Designing a minibinder against a Marinomonas DUF2867 protein

The chemical problem at this site was how to cover an oily surface that had polar and charged groups along its edges. Nonpolar side chains gain from being buried together, but only if their shapes fit, while polar groups pay a price for leaving water unless they find a partner. The surface belonged to a DUF2867 domain-containing protein from Marinomonas, and the sequence used may be just one domain of it.

Here was the target: MNKVIKTELPQDSLLRHRIQPSDFVDCYSVPSNLSPRQATDIVTDFPDWARLLVKIRNSVVSKFGLSSDGPEASDKVGFFPVESENDHELIAGFDDKHLDFRVSVISQDGRVFLSTWVHPHNIGGKIYLKTILPFHILIVRNALVRVHTMSN

And here was the starting binder, 94 residues long: HSKAERERRELLKLITRMVQSMIKDLRQNFETIVKEEDPAERRELFEILLRANQILYGFTVFVKSQAKGIFAAIFGALASQIQDLIDKIEKQLQ

Nothing was measured in a lab, so every structure and every effect came from computational prediction.

The binder began with two helices against the target. Its first helix lay along target W49, L52, L53 and I56, and its second covered the target's stretch from T131 to R141. Each round made one replacement in the running best, which at first was the starting design.

Round 1. We begin with I48->T, in the binder's second helix, where the isoleucine had packed against target P134, I137 and L138. The binder's predicted grip was thereby greatly tightened, and this variant became the running best. Threonine touched the same three residues, so the contacts alone did not explain the gain. It keeps isoleucine's branching in a smaller, more polar side chain, which may have let the helix settle more comfortably.

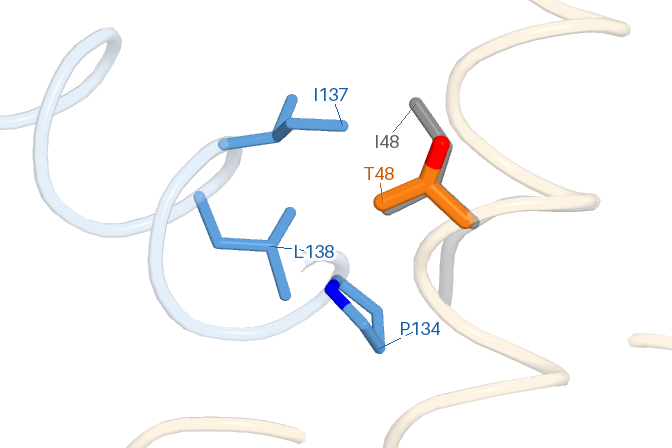
I48->T beside target P134, I137 and L138, with the old side chain in gray, the new one in orange and target residues in blue. These views use one predicted model apiece and draw its polar contacts as dashes; the text goes by what most predictions agree on, which may be fewer bonds.

Round 2. Next came M22->A, in the first helix, where the methionine had rested against target W49 and F135. The predicted effect on binding was severely detrimental, and methionine stayed. The model could no longer place the binder with confidence. Methionine probably filled the space between those two aromatic rings, and alanine's single methyl group could not reach across it.

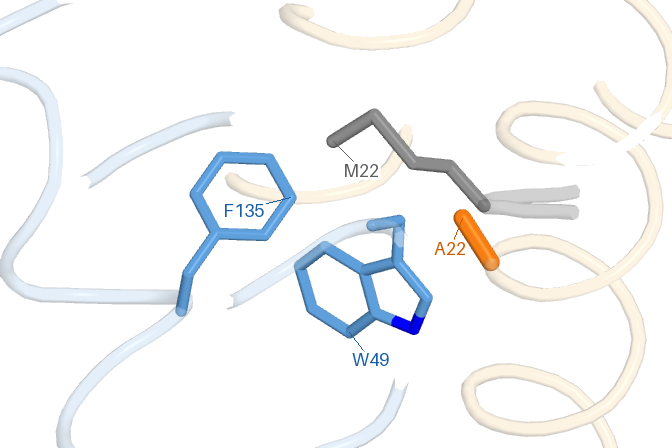
M22->A with target W49 and F135.

Round 3. The replacement L49->N altered a second-helix leucine that had only grazed target L138. Relative to the running best, it made a poorer predicted binder and was dropped. Asparagine grazed the same residue, leaving the cause unclear. A small polar amide may have supported the binder's own packing or its helix less well than a larger, greasier group.

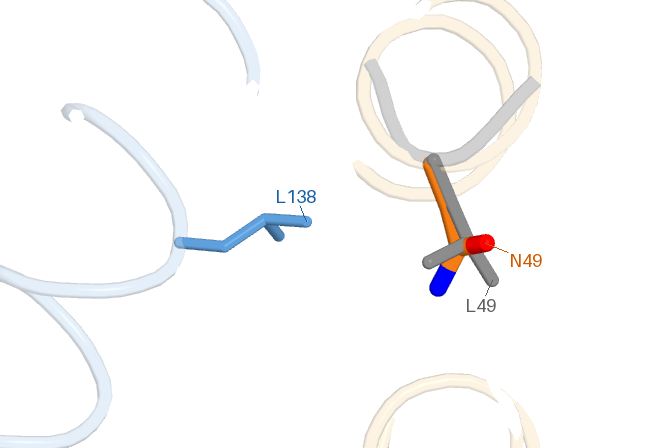
L49->N near target L138.

Round 4. With M22->Y, an aromatic ring replaced the binder methionine that lay against target W49 and F135. In this variant the predicted interaction was greatly weakened, and it was set aside. Again no reliable pose emerged. Since both a smaller and a bulkier residue had fared badly, this space seemed to need methionine's particular size and flexibility.

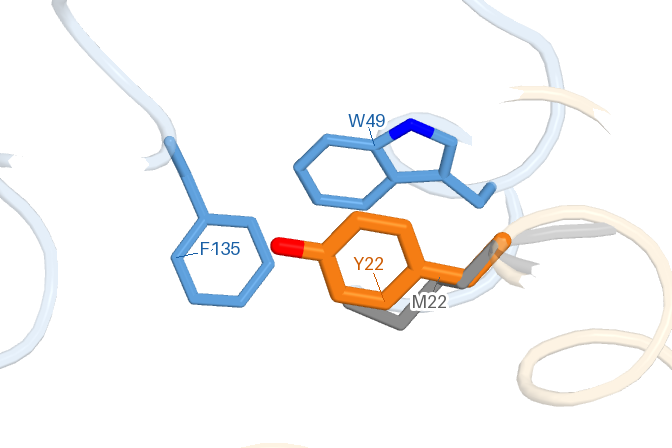
M22->Y with target W49 and F135, the variant laid onto the earlier design's pose.

Round 5. The binder was then altered by Q66->A, at a second-helix position with no lasting contact with the target. Its predicted grip was tightened, and the replacement joined T48 in the running best. Alanine made no lasting contact either, so the interface offered no explanation. Alanine does favor helices, and it may have steadied the binder's fold.

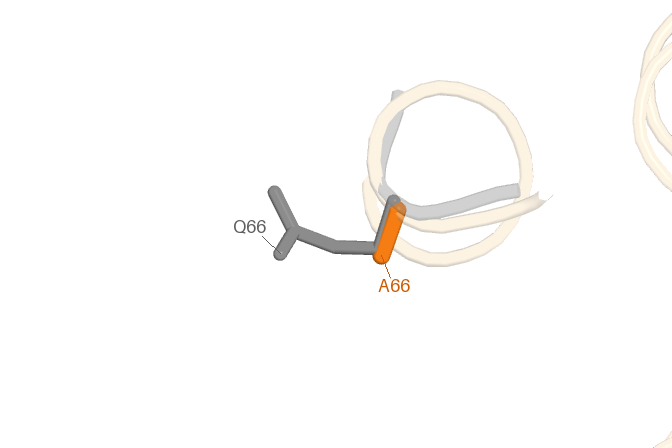
Q66->A, with no target residue close enough to be drawn.

Round 6. In the first helix, L11->F replaced a leucine that had packed against target I56 and V60. The computed effect on binding was strongly detrimental, so leucine was kept. Phenylalanine reached the same two residues, but binder I15 lost its contact with target I56. The rigid ring had probably propped this part of the helix away from the surface.

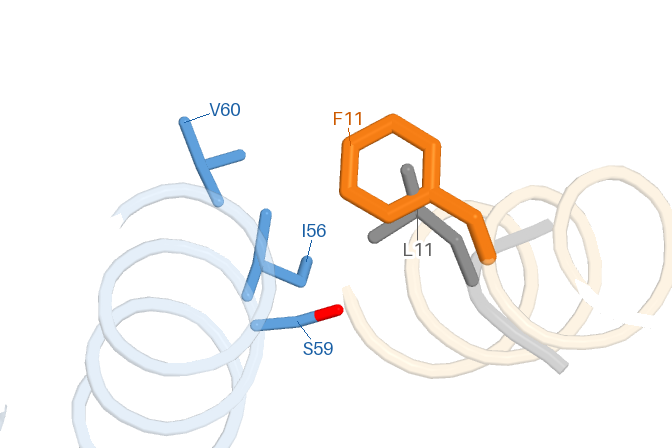
L11->F with target I56, S59 and V60.

Round 7. Also in the first helix, D25->W replaced an aspartate that had lain against target W49 and formed a hydrogen bond with it. Relative to the running best, this made a better predicted binder, and it was carried forward with T48 and A66. The hydrogen bond was gone, but tryptophan packed against target P47, W49, L138 and I139, bridging the two sides of the site. Covering that much nonpolar surface probably outweighed the lost bond. Binder R17 also ceased to lie near target K55, perhaps easing a repulsion between positive charges.

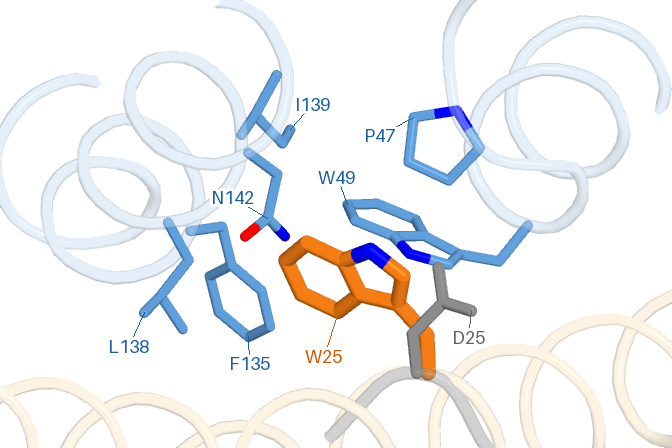
D25->W with target P47, W49, F135, L138, I139 and N142.

Round 8. We return with L49->Y to the binder leucine that just brushed target L138. In this variant the predicted interaction was preserved, and the running best stood. Tyrosine also just brushed that residue, while binder T48 lost its contact with it. Set beside the asparagine result, this suggested that the position wanted a sizable, largely nonpolar group without being strict about shape.

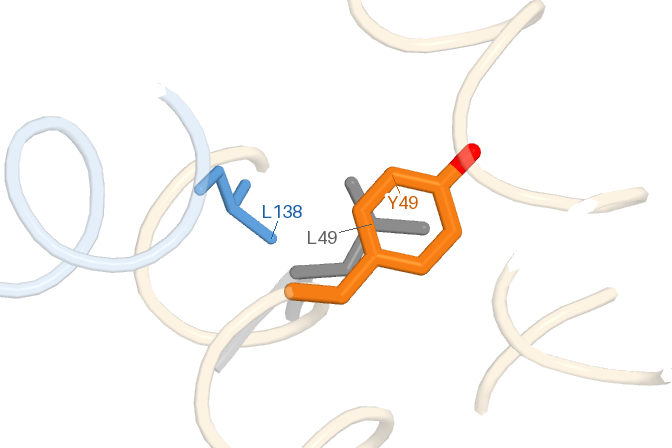
L49->Y near target L138.

Round 9. The replacement R17->E reversed the charge of a first-helix residue that had made only glancing contact with target L52. The predicted grip was left about as it was, and arginine remained. Glutamate made the same marginal contact. Either charge could presumably stay in water at this edge of the interface.

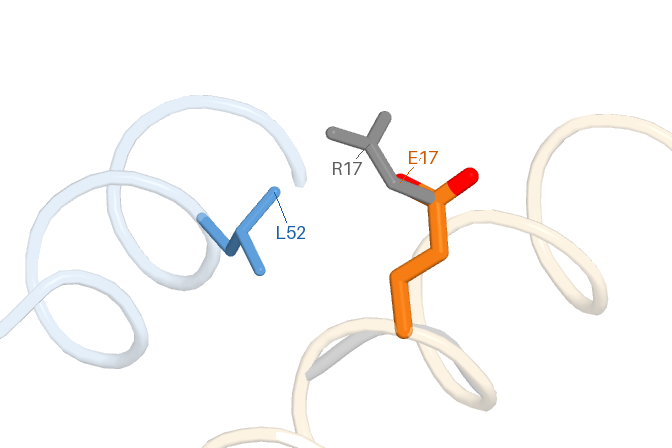
R17->E near target L52.

Round 10. Further along that helix, T32->I replaced a threonine that had packed against target M1. The modelled effect on binding was neutral, and the replacement was not adopted. Isoleucine gave up that contact and only skimmed target N142. The extra nonpolar surface apparently found little to cover.

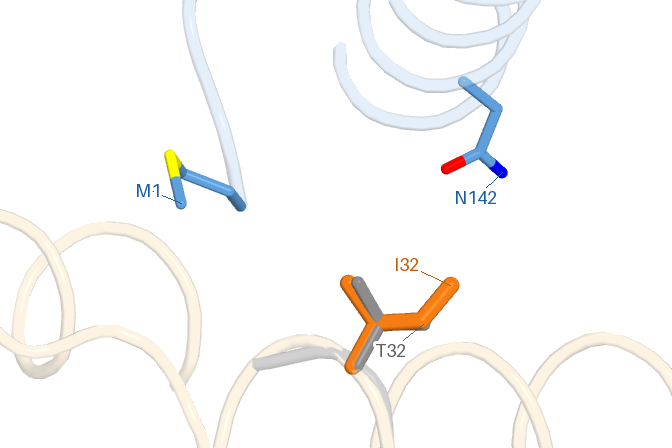
T32->I with target M1 and N142.

Round 11. In the second helix, L45->V shortened a side chain that had rested on target M1 and R141. Relative to the running best, the variant was predicted to be an equivalent binder, so leucine stayed. Valine held on to target R141 but no longer reached target M1. As in the previous round, touching the target's first residue seemed to be worth little.

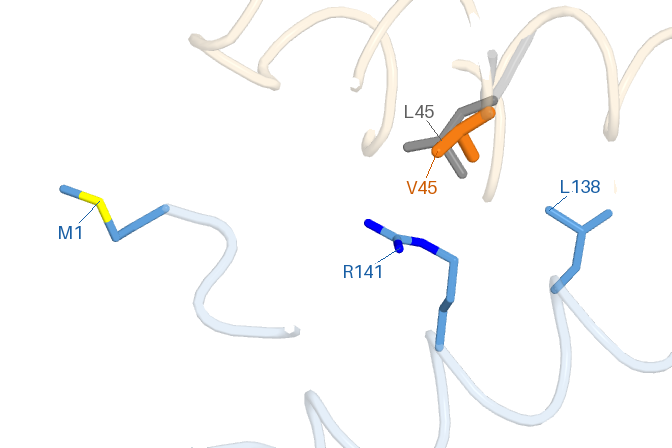
L45->V with target M1, L138 and R141.

Round 12. Another charge reversal, R51->E, changed a second-helix arginine that had packed against target P134. In this variant the computed interaction was preserved, and the running best did not change. Glutamate packed against the same proline. The contact probably relied on the carbon stem that both side chains share, whatever the charge at the tip.

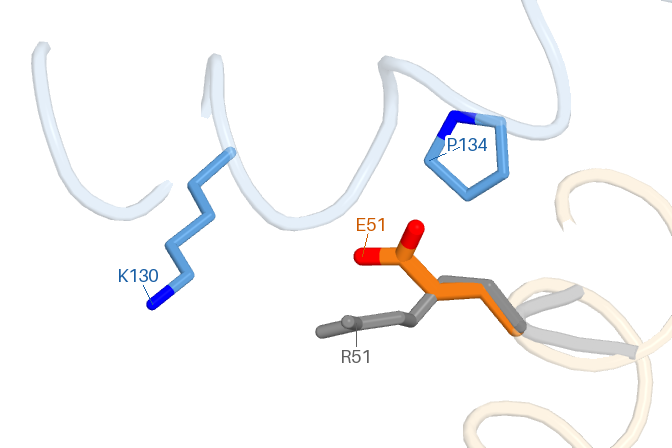
R51->E with target K130 and P134.

Round 13. Next door, the binder was altered by A52->D, where the alanine had sat against target P134 and F135. Its predicted grip was greatly loosened, and alanine was retained. The pose shifted, and aspartate instead touched target L138 and formed a salt bridge with target R141. Binder W25 lost target P47 and I139 while picking up target N142, and binder N29 lost its hydrogen bond to that asparagine. New contacts, from binder E41 to target K3 and binder L45 to target N2, did not compensate. Most likely a carboxylate could not be buried in alanine's snug nonpolar spot, and the binder moved at the expense of its packing.

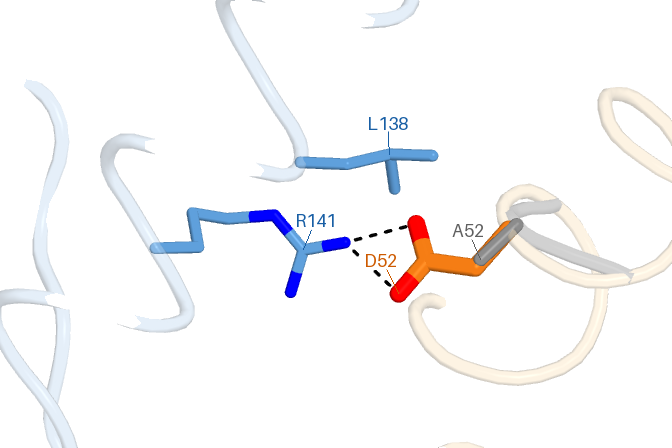
A52->D with target L138 and R141, the old binder laid onto the new pose.

Round 14. Back in the first helix, L14->H replaced a leucine that had leaned on target I56. The predicted effect on binding was neutral, and leucine was kept. Histidine leaned on the same residue. The position was probably exposed enough for its ring to supply the contact while its nitrogens still faced water.

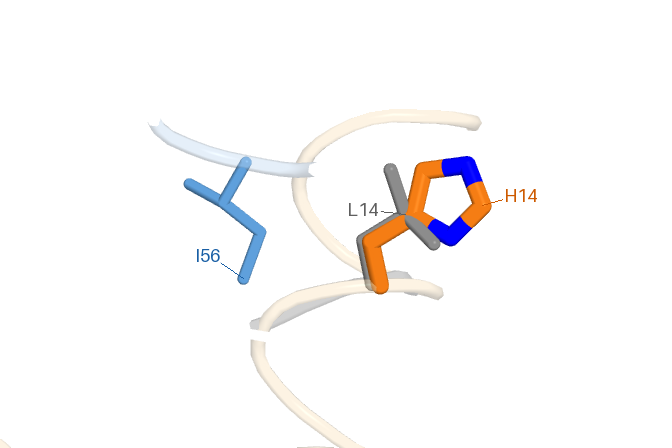
L14->H with target I56.

Round 15. The replacement E41->L removed a second-helix glutamate that had formed a salt bridge with target R141. Relative to the running best, it gave an equivalent predicted binder and was not taken forward. Leucine made only faint contact with target M1 and R141. Exposed salt bridges often add little, because water competes for both charges, and that may have applied here.

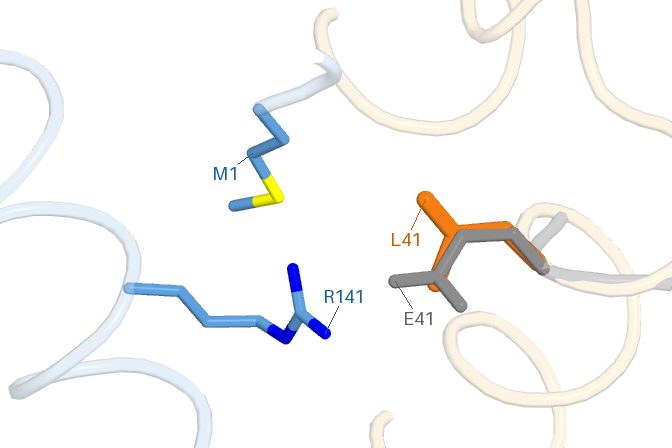
E41->L with target M1 and R141.

Round 16. With E41->D, the binder's partner for target R141 kept its charge but became one carbon shorter. The predicted interaction was again preserved, and glutamate stayed. Aspartate made no stable contact with the target, and binder R17 came close to the like charge of target K55. Two different replacements had now broken the salt bridge at no evident cost, suggesting that it was dispensable.

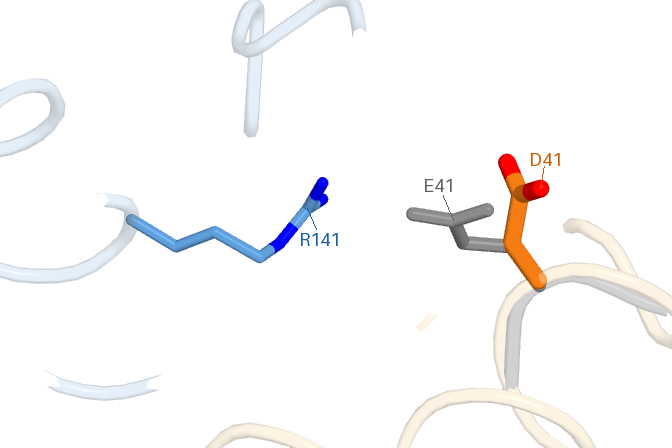
E41->D with target R141.

Round 17. The binder was altered by M18->V, at a first-helix methionine that had spread across target W49, L52, L53 and I56. Its predicted grip was about the same, and methionine remained. Valine touched only the two leucines. Binder E7, L11 and I15 also lost their packing against target K63, V60 and I56, respectively. The contacts did not explain why so much could be lost so cheaply, though the rest of the interface may have been enough to hold the pose.

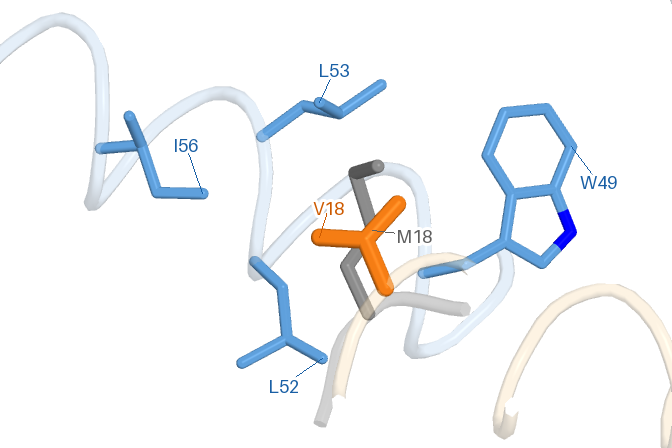
M18->V with target W49, L52, L53 and I56.

The best design overall was therefore the one from round 7, carrying D25->W + I48->T + Q66->A. It was predicted to bind far better than the starting design, and its interface was modelled with confidence.

Its sequence was: HSKAERERRELLKLITRMVQSMIKWLRQNFETIVKEEDPAERRELFETLLRANQILYGFTVFVKSAAKGIFAAIFGALASQIQDLIDKIEKQLQ

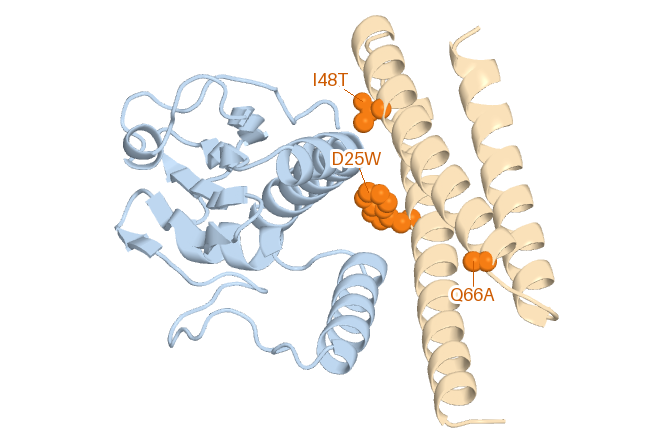
The whole final complex, with the target in pale blue, the binder in pale orange and the side chains that differ from the start as orange spheres.

So what did this target want? The predictions favored well-fitted nonpolar packing around target W49, F135 and L138. On the binder, that meant a flexible methionine at 22 between the aromatic rings, a broad tryptophan at 25, a compact threonine at 48 and a small, uncharged alanine at 52. They also favored leucine at 11 against target V60, a sizable, largely nonpolar residue at 49, and alanine at 66, away from the interface. Binder I15, S21, N29 and I55 made contacts as well, but were never varied.

Binder positions 14, 17, 18, 32, 41, 45 and 51 tolerated the replacements tried, and neither charge reversal nor loss of the salt bridge to target R141 mattered much. What the predictions disfavored, on the binder, was shrinking the side chain at 22, forcing an aromatic ring into 11 or 22, placing a small polar amide at 49, and putting a negative charge at 52 against target P134 and F135.